Engineer: The target is bacterial large ribosomal subunit protein uL23.

Target sequence: MKNPRDIIKRPVITERSTEFMAAKRYVFEVDIRANKTQIKDAVEQIFKVKVASVNTMRVPAKLKRYGRYSGYTPEWKKAIVQLTPESKELEFFESV

Starting minibinder: GPESPEERFERYLRVADRVAERAEREYGSAAAFFAFWFKIFALYRQGMSVDEAERRMNALVDQ

This is the structural model for those sequences.
Amino acid sequence: MKNPRDIIKRPVITERSTEFMAAKRYVFEVDIRANKTQIKDAVEQIFKVKVASVNTMRVPAKLKRYGRYSGYTPEWKKAIVQLTPESKELEFFESV
Amino acid sequence: GPESPEERFERYLRVADRVAERAEREYGSAAAFFAFWFKIFALYRQGMSVDEAERRMNALVDQ
Repeated sequence: MKNPRDIIKRPVITERSTEFMAAKRYVFEVDIRANKTQIKDAVEQIFKVKVASVNTMRVPAKLKRYGRYSGYTPEWKKAIVQLTPESKELEFFESV
Repeated sequence: GPESPEERFERYLRVADRVAERAEREYGSAAAFFAFWFKIFALYRQGMSVDEAERRMNALVDQ
């Protein structure tokens, strides 16, 4: 079994994904080979929450421009994770 | 030229990855990665500079 951290790589943060958090919906970059069951189990293990559903999609590779430098963004998998209504939120906004 | 909002956000994301990976190593915990990653994002939303956010979050990892 893969370590849950090997499945859930990092959050995907955009203005839209930030708005989803109010509805207990979170977007992650995940292992491109991971299926929905593996992603659900990993999120539940890492965060001690209850997942209602997972939707996945592949994001195509593309060339990006970074000022005077061009970089290549390889294909990756995005997962949209919806928690159940009774679940606690992911604990993202603690005092710093 | 001046840094675009998109370029600033991407610098913040790279700092978030770096600090969260360090926190994961120091605490031995996958949950620590995400906790620190999201704490940096909260600082971003508050308008804190990338350099100050990195400094604060590295200090927090050291606790």

Analyst: The structures and outcomes discussed here are predictions from a structural model, not measurements.

Engineer: What do F38Y and L60K do to the starting binder?

Analyst: Predicted binding is stronger, and both swaps are kept. On binder helix 2, Y38 retains the phenylalanine's contacts with target P11 and F92 and also reaches M21. Position 60, on helix 3, has no lasting target contact before or after. The tyrosine's extra reach may help, but the swaps' effects can't be separated.

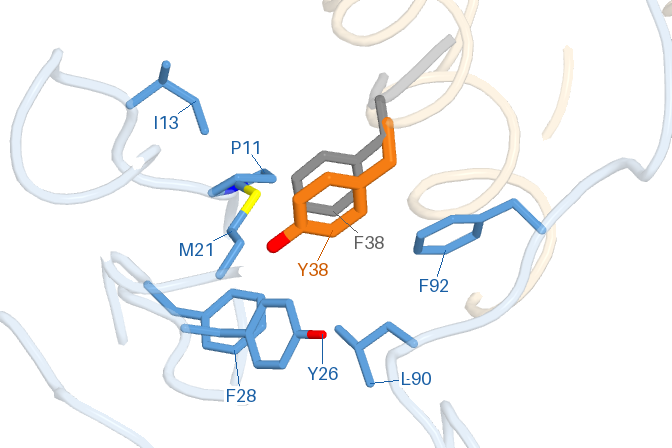
F38Y, with the old side chain gray, the new one orange and target residues, including P11, M21 and F92, blue. These views use one predicted model apiece and draw its polar contacts as dashes; the discussion ignores those that don't recur across predictions.

Engineer: What about E24A with A30Y?

Analyst: They weaken predicted binding and are dropped. Binder E24 forms a salt bridge with target R5, while A30 sits against target R5 and I46. The mutant can't be placed reliably, but alanine removes the charge, and tyrosine may be too bulky for its spot.

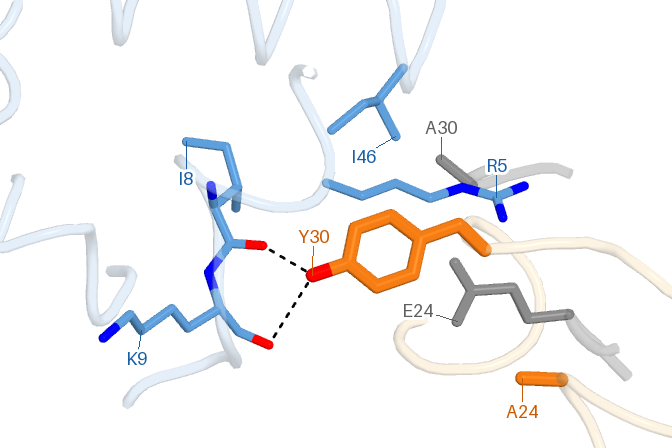
E24A and A30Y near target R5, I8 and I46.

Engineer: And R56G with K60I?

Analyst: Predicted binding is far weaker, so neither stays. These helix 3 positions have no steady hold on the target beforehand, and the mutant's placement is uncertain, so contacts don't explain it. Glycine may destabilize the helix.

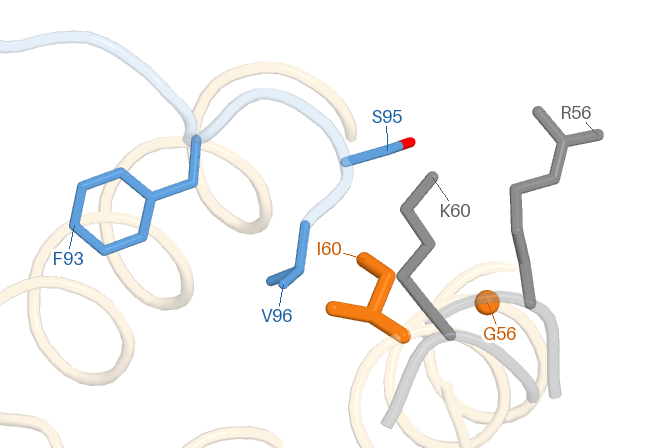
R56G and K60I, shown with target F93, S95 and V96.

Engineer: How does the mutant with D17Y and F36I fare?

Analyst: It is predicted to bind more weakly and is set aside. Tyrosine cannot replace binder D17's salt bridge to target R10, whereas binder F36 has no consistent contact to lose. The missing charge is a plausible cause, though there is no dependable bound structure to confirm it.

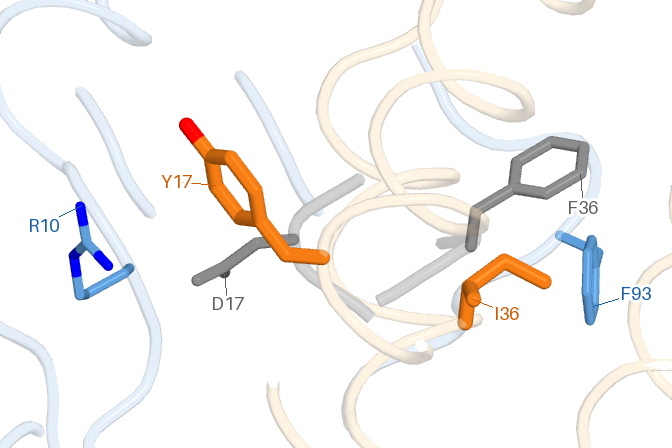
D17Y and F36I with target R10 and F93.

Engineer: What happens with W37Y and F41M?

Analyst: Predicted binding becomes far stronger, and both join the best design so far. Binder W37 lies against target P11 and I13, while Y37 lies against R10 and P11. Binder M41 touches target I13, as F41 does. A smaller ring and a flexible methionine may fit this stretch more comfortably, but neither earns the credit alone.

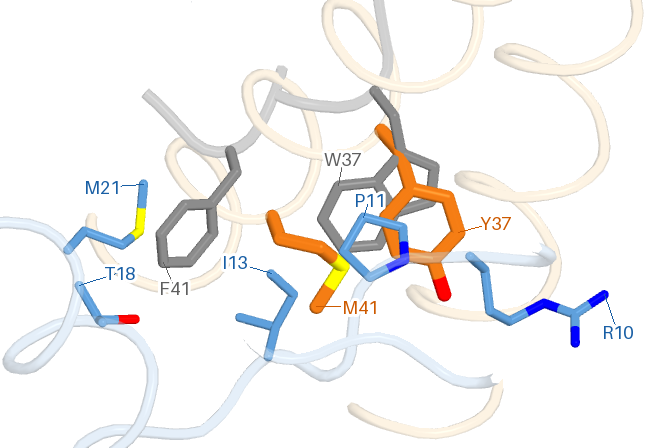
W37Y and F41M beside target R10, P11 and I13.

Engineer: What about D17E alone?

Analyst: This swap strengthens predicted binding and is carried forward. Both acids form a salt bridge with target R10, although glutamate no longer packs against it. The contacts show no obvious gain, but the longer side chain may let the charges meet with better geometry.

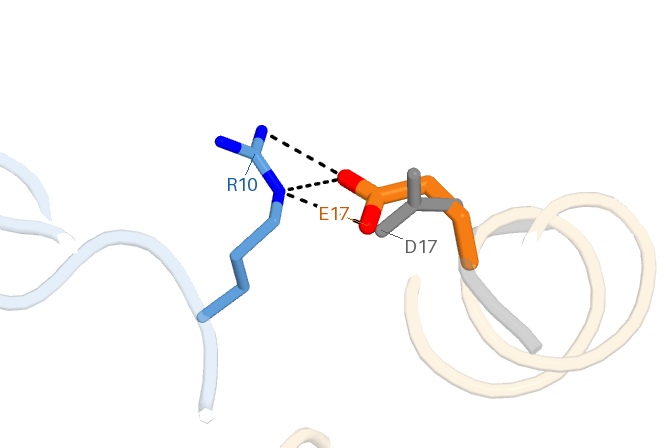
D17E next to target R10.

Engineer: And E10L?

Analyst: Predicted binding is weaker, so the binder keeps E10. Either side chain rests on target Y66, which leaves the difference unexplained. Glutamate may better suit the basic stretch of target sequence around Y66.

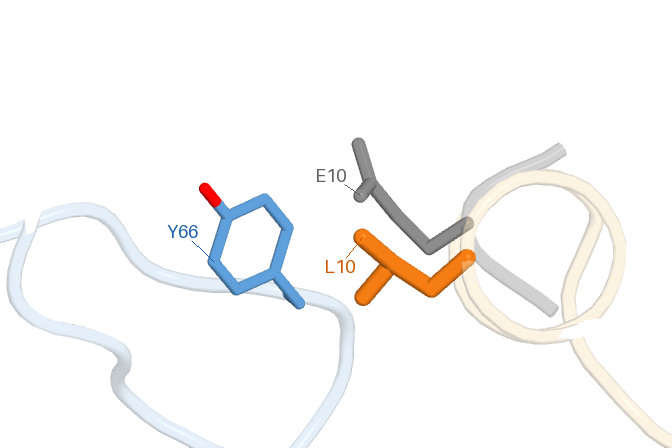
E10L beside target Y66.

Engineer: What does F34V do?

Analyst: It makes predicted binding far weaker, and F34 stays. That binder ring nestles among target I8, R10, P11, F28, I46 and F47, while valine reaches only F28 and F47. The binder shifts: its F9 and L13 gain contacts along target I13 to E15, but its E24 loses target R5 and its A30 loses target I46. Valine seems too small to fill this largely hydrophobic pocket.

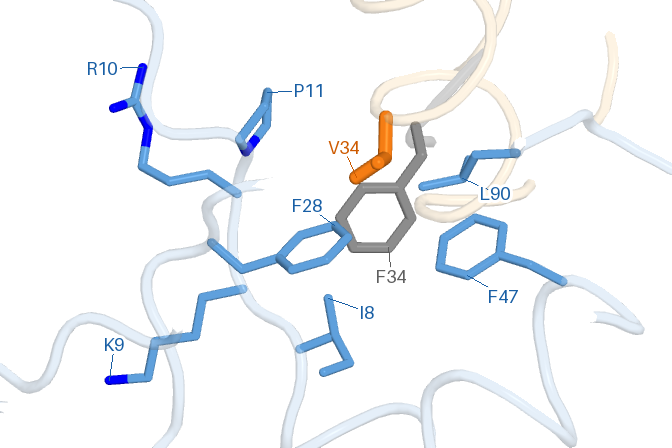
F34V among target I8, P11, F28 and F47.

Engineer: How about M41Y?

Analyst: Weaker binding is predicted, so methionine remains. Tyrosine keeps the contact with target I13 and adds packing and a hydrogen bond to T18. However, binder F36, Y37 and Y38 lose target V96, R10 and I13, respectively. Accommodating the rigid ring may cost more than the hydrogen bond returns.

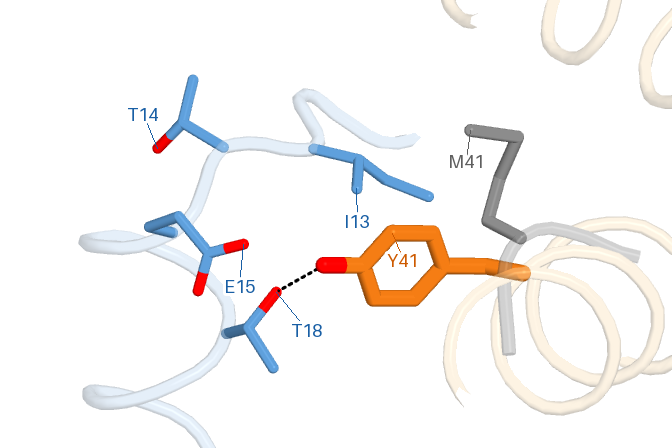
M41Y near target I13 and T18.

Engineer: What comes of Y38I with M41L?

Analyst: Predicted binding falls sharply, and the pair is discarded. Compared with Y38, binder I38 keeps target P11 and F92 and gains F93, but loses I13 and M21. Binder positions 37 and 41 also let go of target I13. A new salt bridge from binder E10 to target K64 apparently can't make up for the thinner hydrophobic packing.

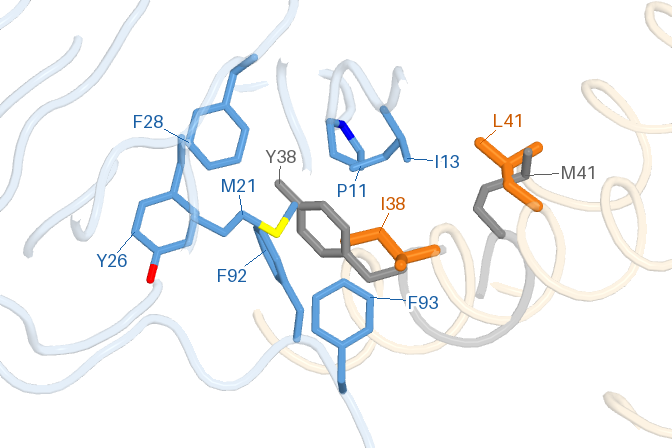
Y38I and M41L with target P11, I13, M21 and F92.

Engineer: And Y38L with M41A?

Analyst: This mutant also has far weaker predicted binding and is dropped. Binder L38 holds target P11, I13 and F92 but misses M21, while binder A41 still touches target I13. Despite new contacts elsewhere, the smaller side chains probably fill the interface less completely.

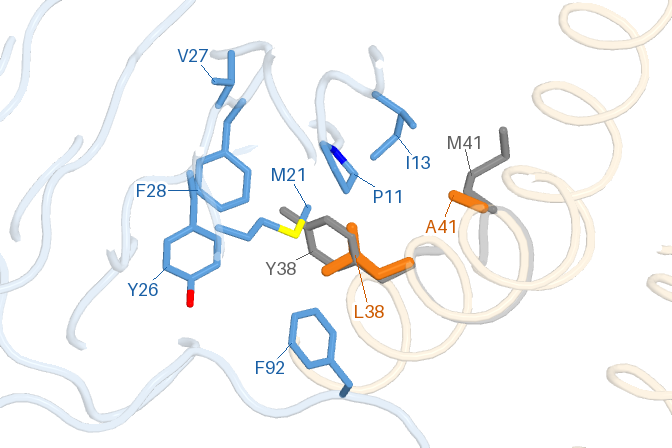
Y38L and M41A near target P11, I13, M21 and F92.

Engineer: What about K39R and I40V?

Analyst: Predicted binding is essentially unchanged, so the best design so far stands. Binder K39 leans on target F93, whereas R39 leans on E94, and position 40 has no persistent contact either way. Both swaps conserve side-chain character, which may be why they are tolerated.

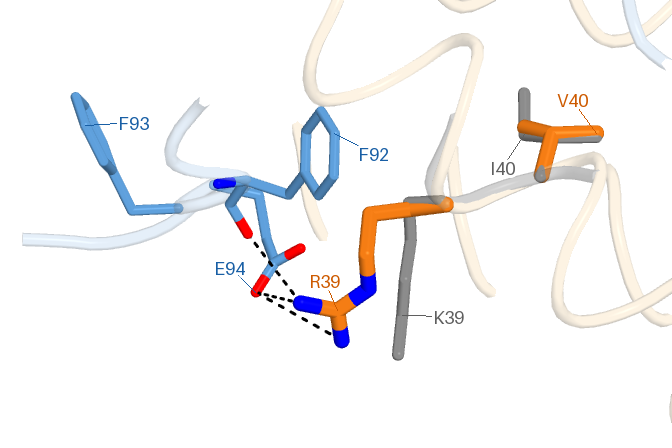
K39R and I40V with target F92, F93 and E94.

Engineer: How does Y12F compare?

Analyst: Binding is predicted to be about the same, and Y12 is retained. Neither ring engages the target steadily, so the hydroxyl appears to matter little. Binder Y37 loses its contact with target I13 at no evident cost.

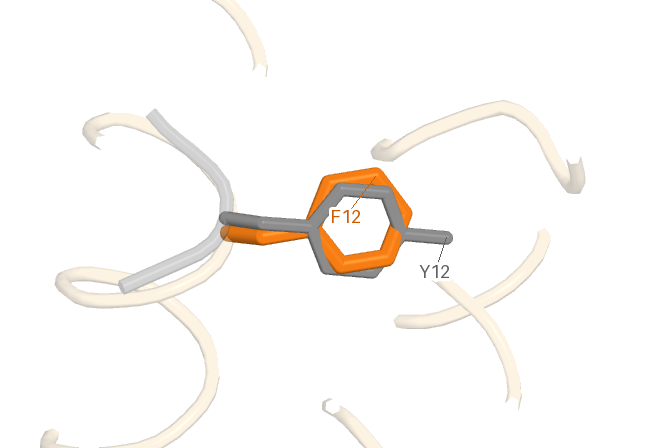
Y12F on the binder, with no target residue close enough to draw.

Engineer: What do E7T and F34Q do together?

Analyst: They leave predicted binding far weaker, and neither is kept. Binder E7 only grazes target G67 and R68, while F34 fills the pocket around target F28 and F47. The mutant has no trustworthy bound arrangement. Putting polar glutamine in a greasy pocket is the likelier problem, though E7T may contribute.

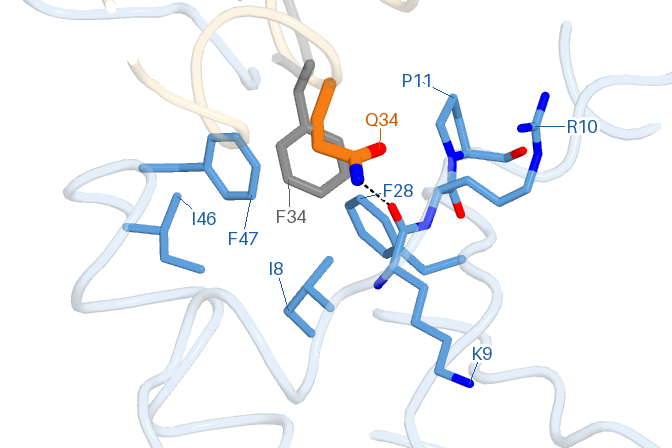
F34Q among target I8, F28, I46 and F47.

Engineer: And F34V combined with Y38L?

Analyst: Predicted binding is again far weaker, so both aromatics stay. Binder V34 retains only target F28 and F47, and L38 trades target I13 and F92 for Y26 and L90. As with F34V alone, the binder shifts, and its E24 and A30 lose target R5 and I46, respectively. That resemblance suggests the valine is enough to cause the shift.

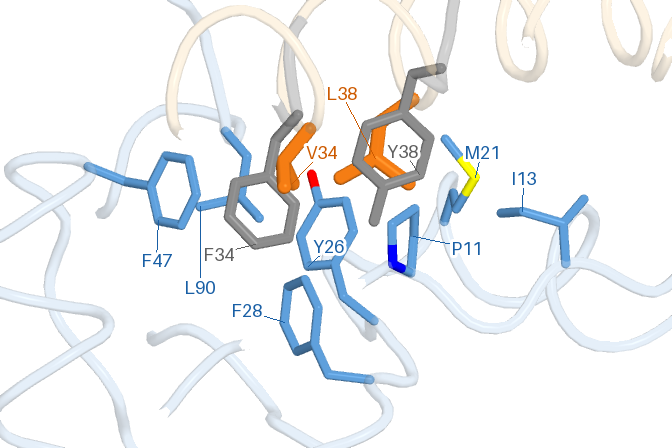
F34V and Y38L with target P11, M21, F28 and F47.

Engineer: What about E24Q with F33W?

Analyst: Far weaker binding is predicted, and the swaps are dropped. Binder Q24 only brushes target R5, where E24 packs closely and forms a salt bridge. Binder W33 contacts target R5 and R10, just as F33 does. The lost charge pair is the visible change, but the larger ring could also be responsible.

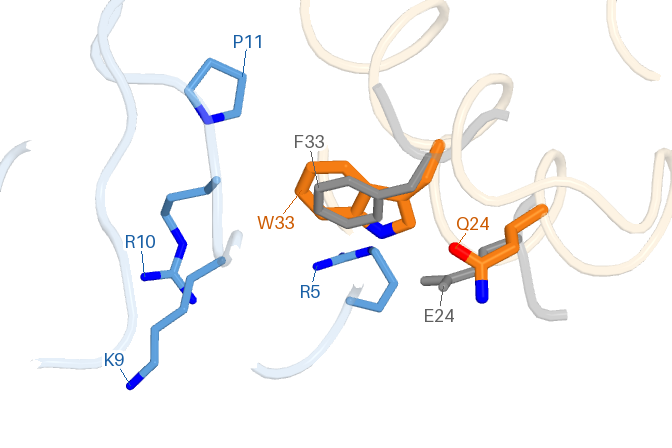
E24Q and F33W beside target R5 and R10.

Engineer: Which design is best overall?

Analyst: The one carrying D17E, W37Y, F38Y, F41M and L60K. Its predicted binding is far stronger than the starting binder's, and its interface is modelled with confidence.

Final sequence: GPESPEERFERYLRVAERVAERAEREYGSAAAFFAFYYKIMALYRQGMSVDEAERRMNAKVDQ

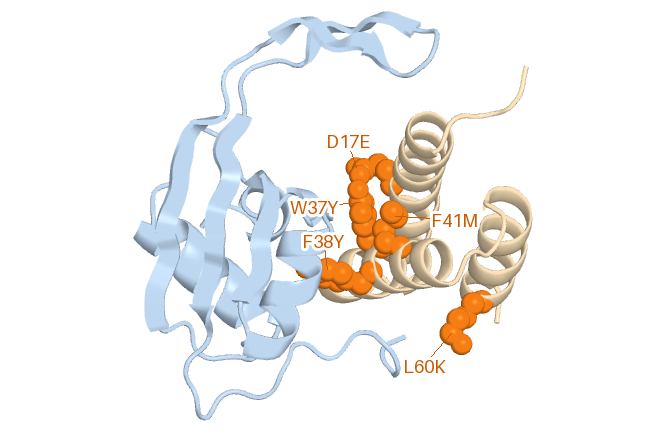
The final complex, with the target pale blue, the binder pale orange and side chains that differ from the start as orange spheres.

Engineer: So what does this target want from a binder?

Analyst: The predictions favor a hydrophobic face on binder helix 2, supported by acids on helix 1. Binder F34 supplies a large ring for the pocket around target I8, P11, F28 and F47. Binder Y38 spans target P11, I13, M21 and F92, with Y37 and flexible M41 covering the target's R10 to I13 stretch, though the gains for these three come from paired swaps. Small A30 and aromatic F33 on the binder lie against target R5.

Among the binder's acids, the predictions favor glutamate over aspartate at 17 for target R10, E24 for target R5, and glutamate over leucine at 10 beside target Y66. They argue against a small side chain at binder position 34 and tyrosine at 41. Less directly, paired swaps warn against a polar residue at 34, aliphatic residues at 38, uncharged ones at 17 or 24, added bulk at 30 or 33, and glycine at 56.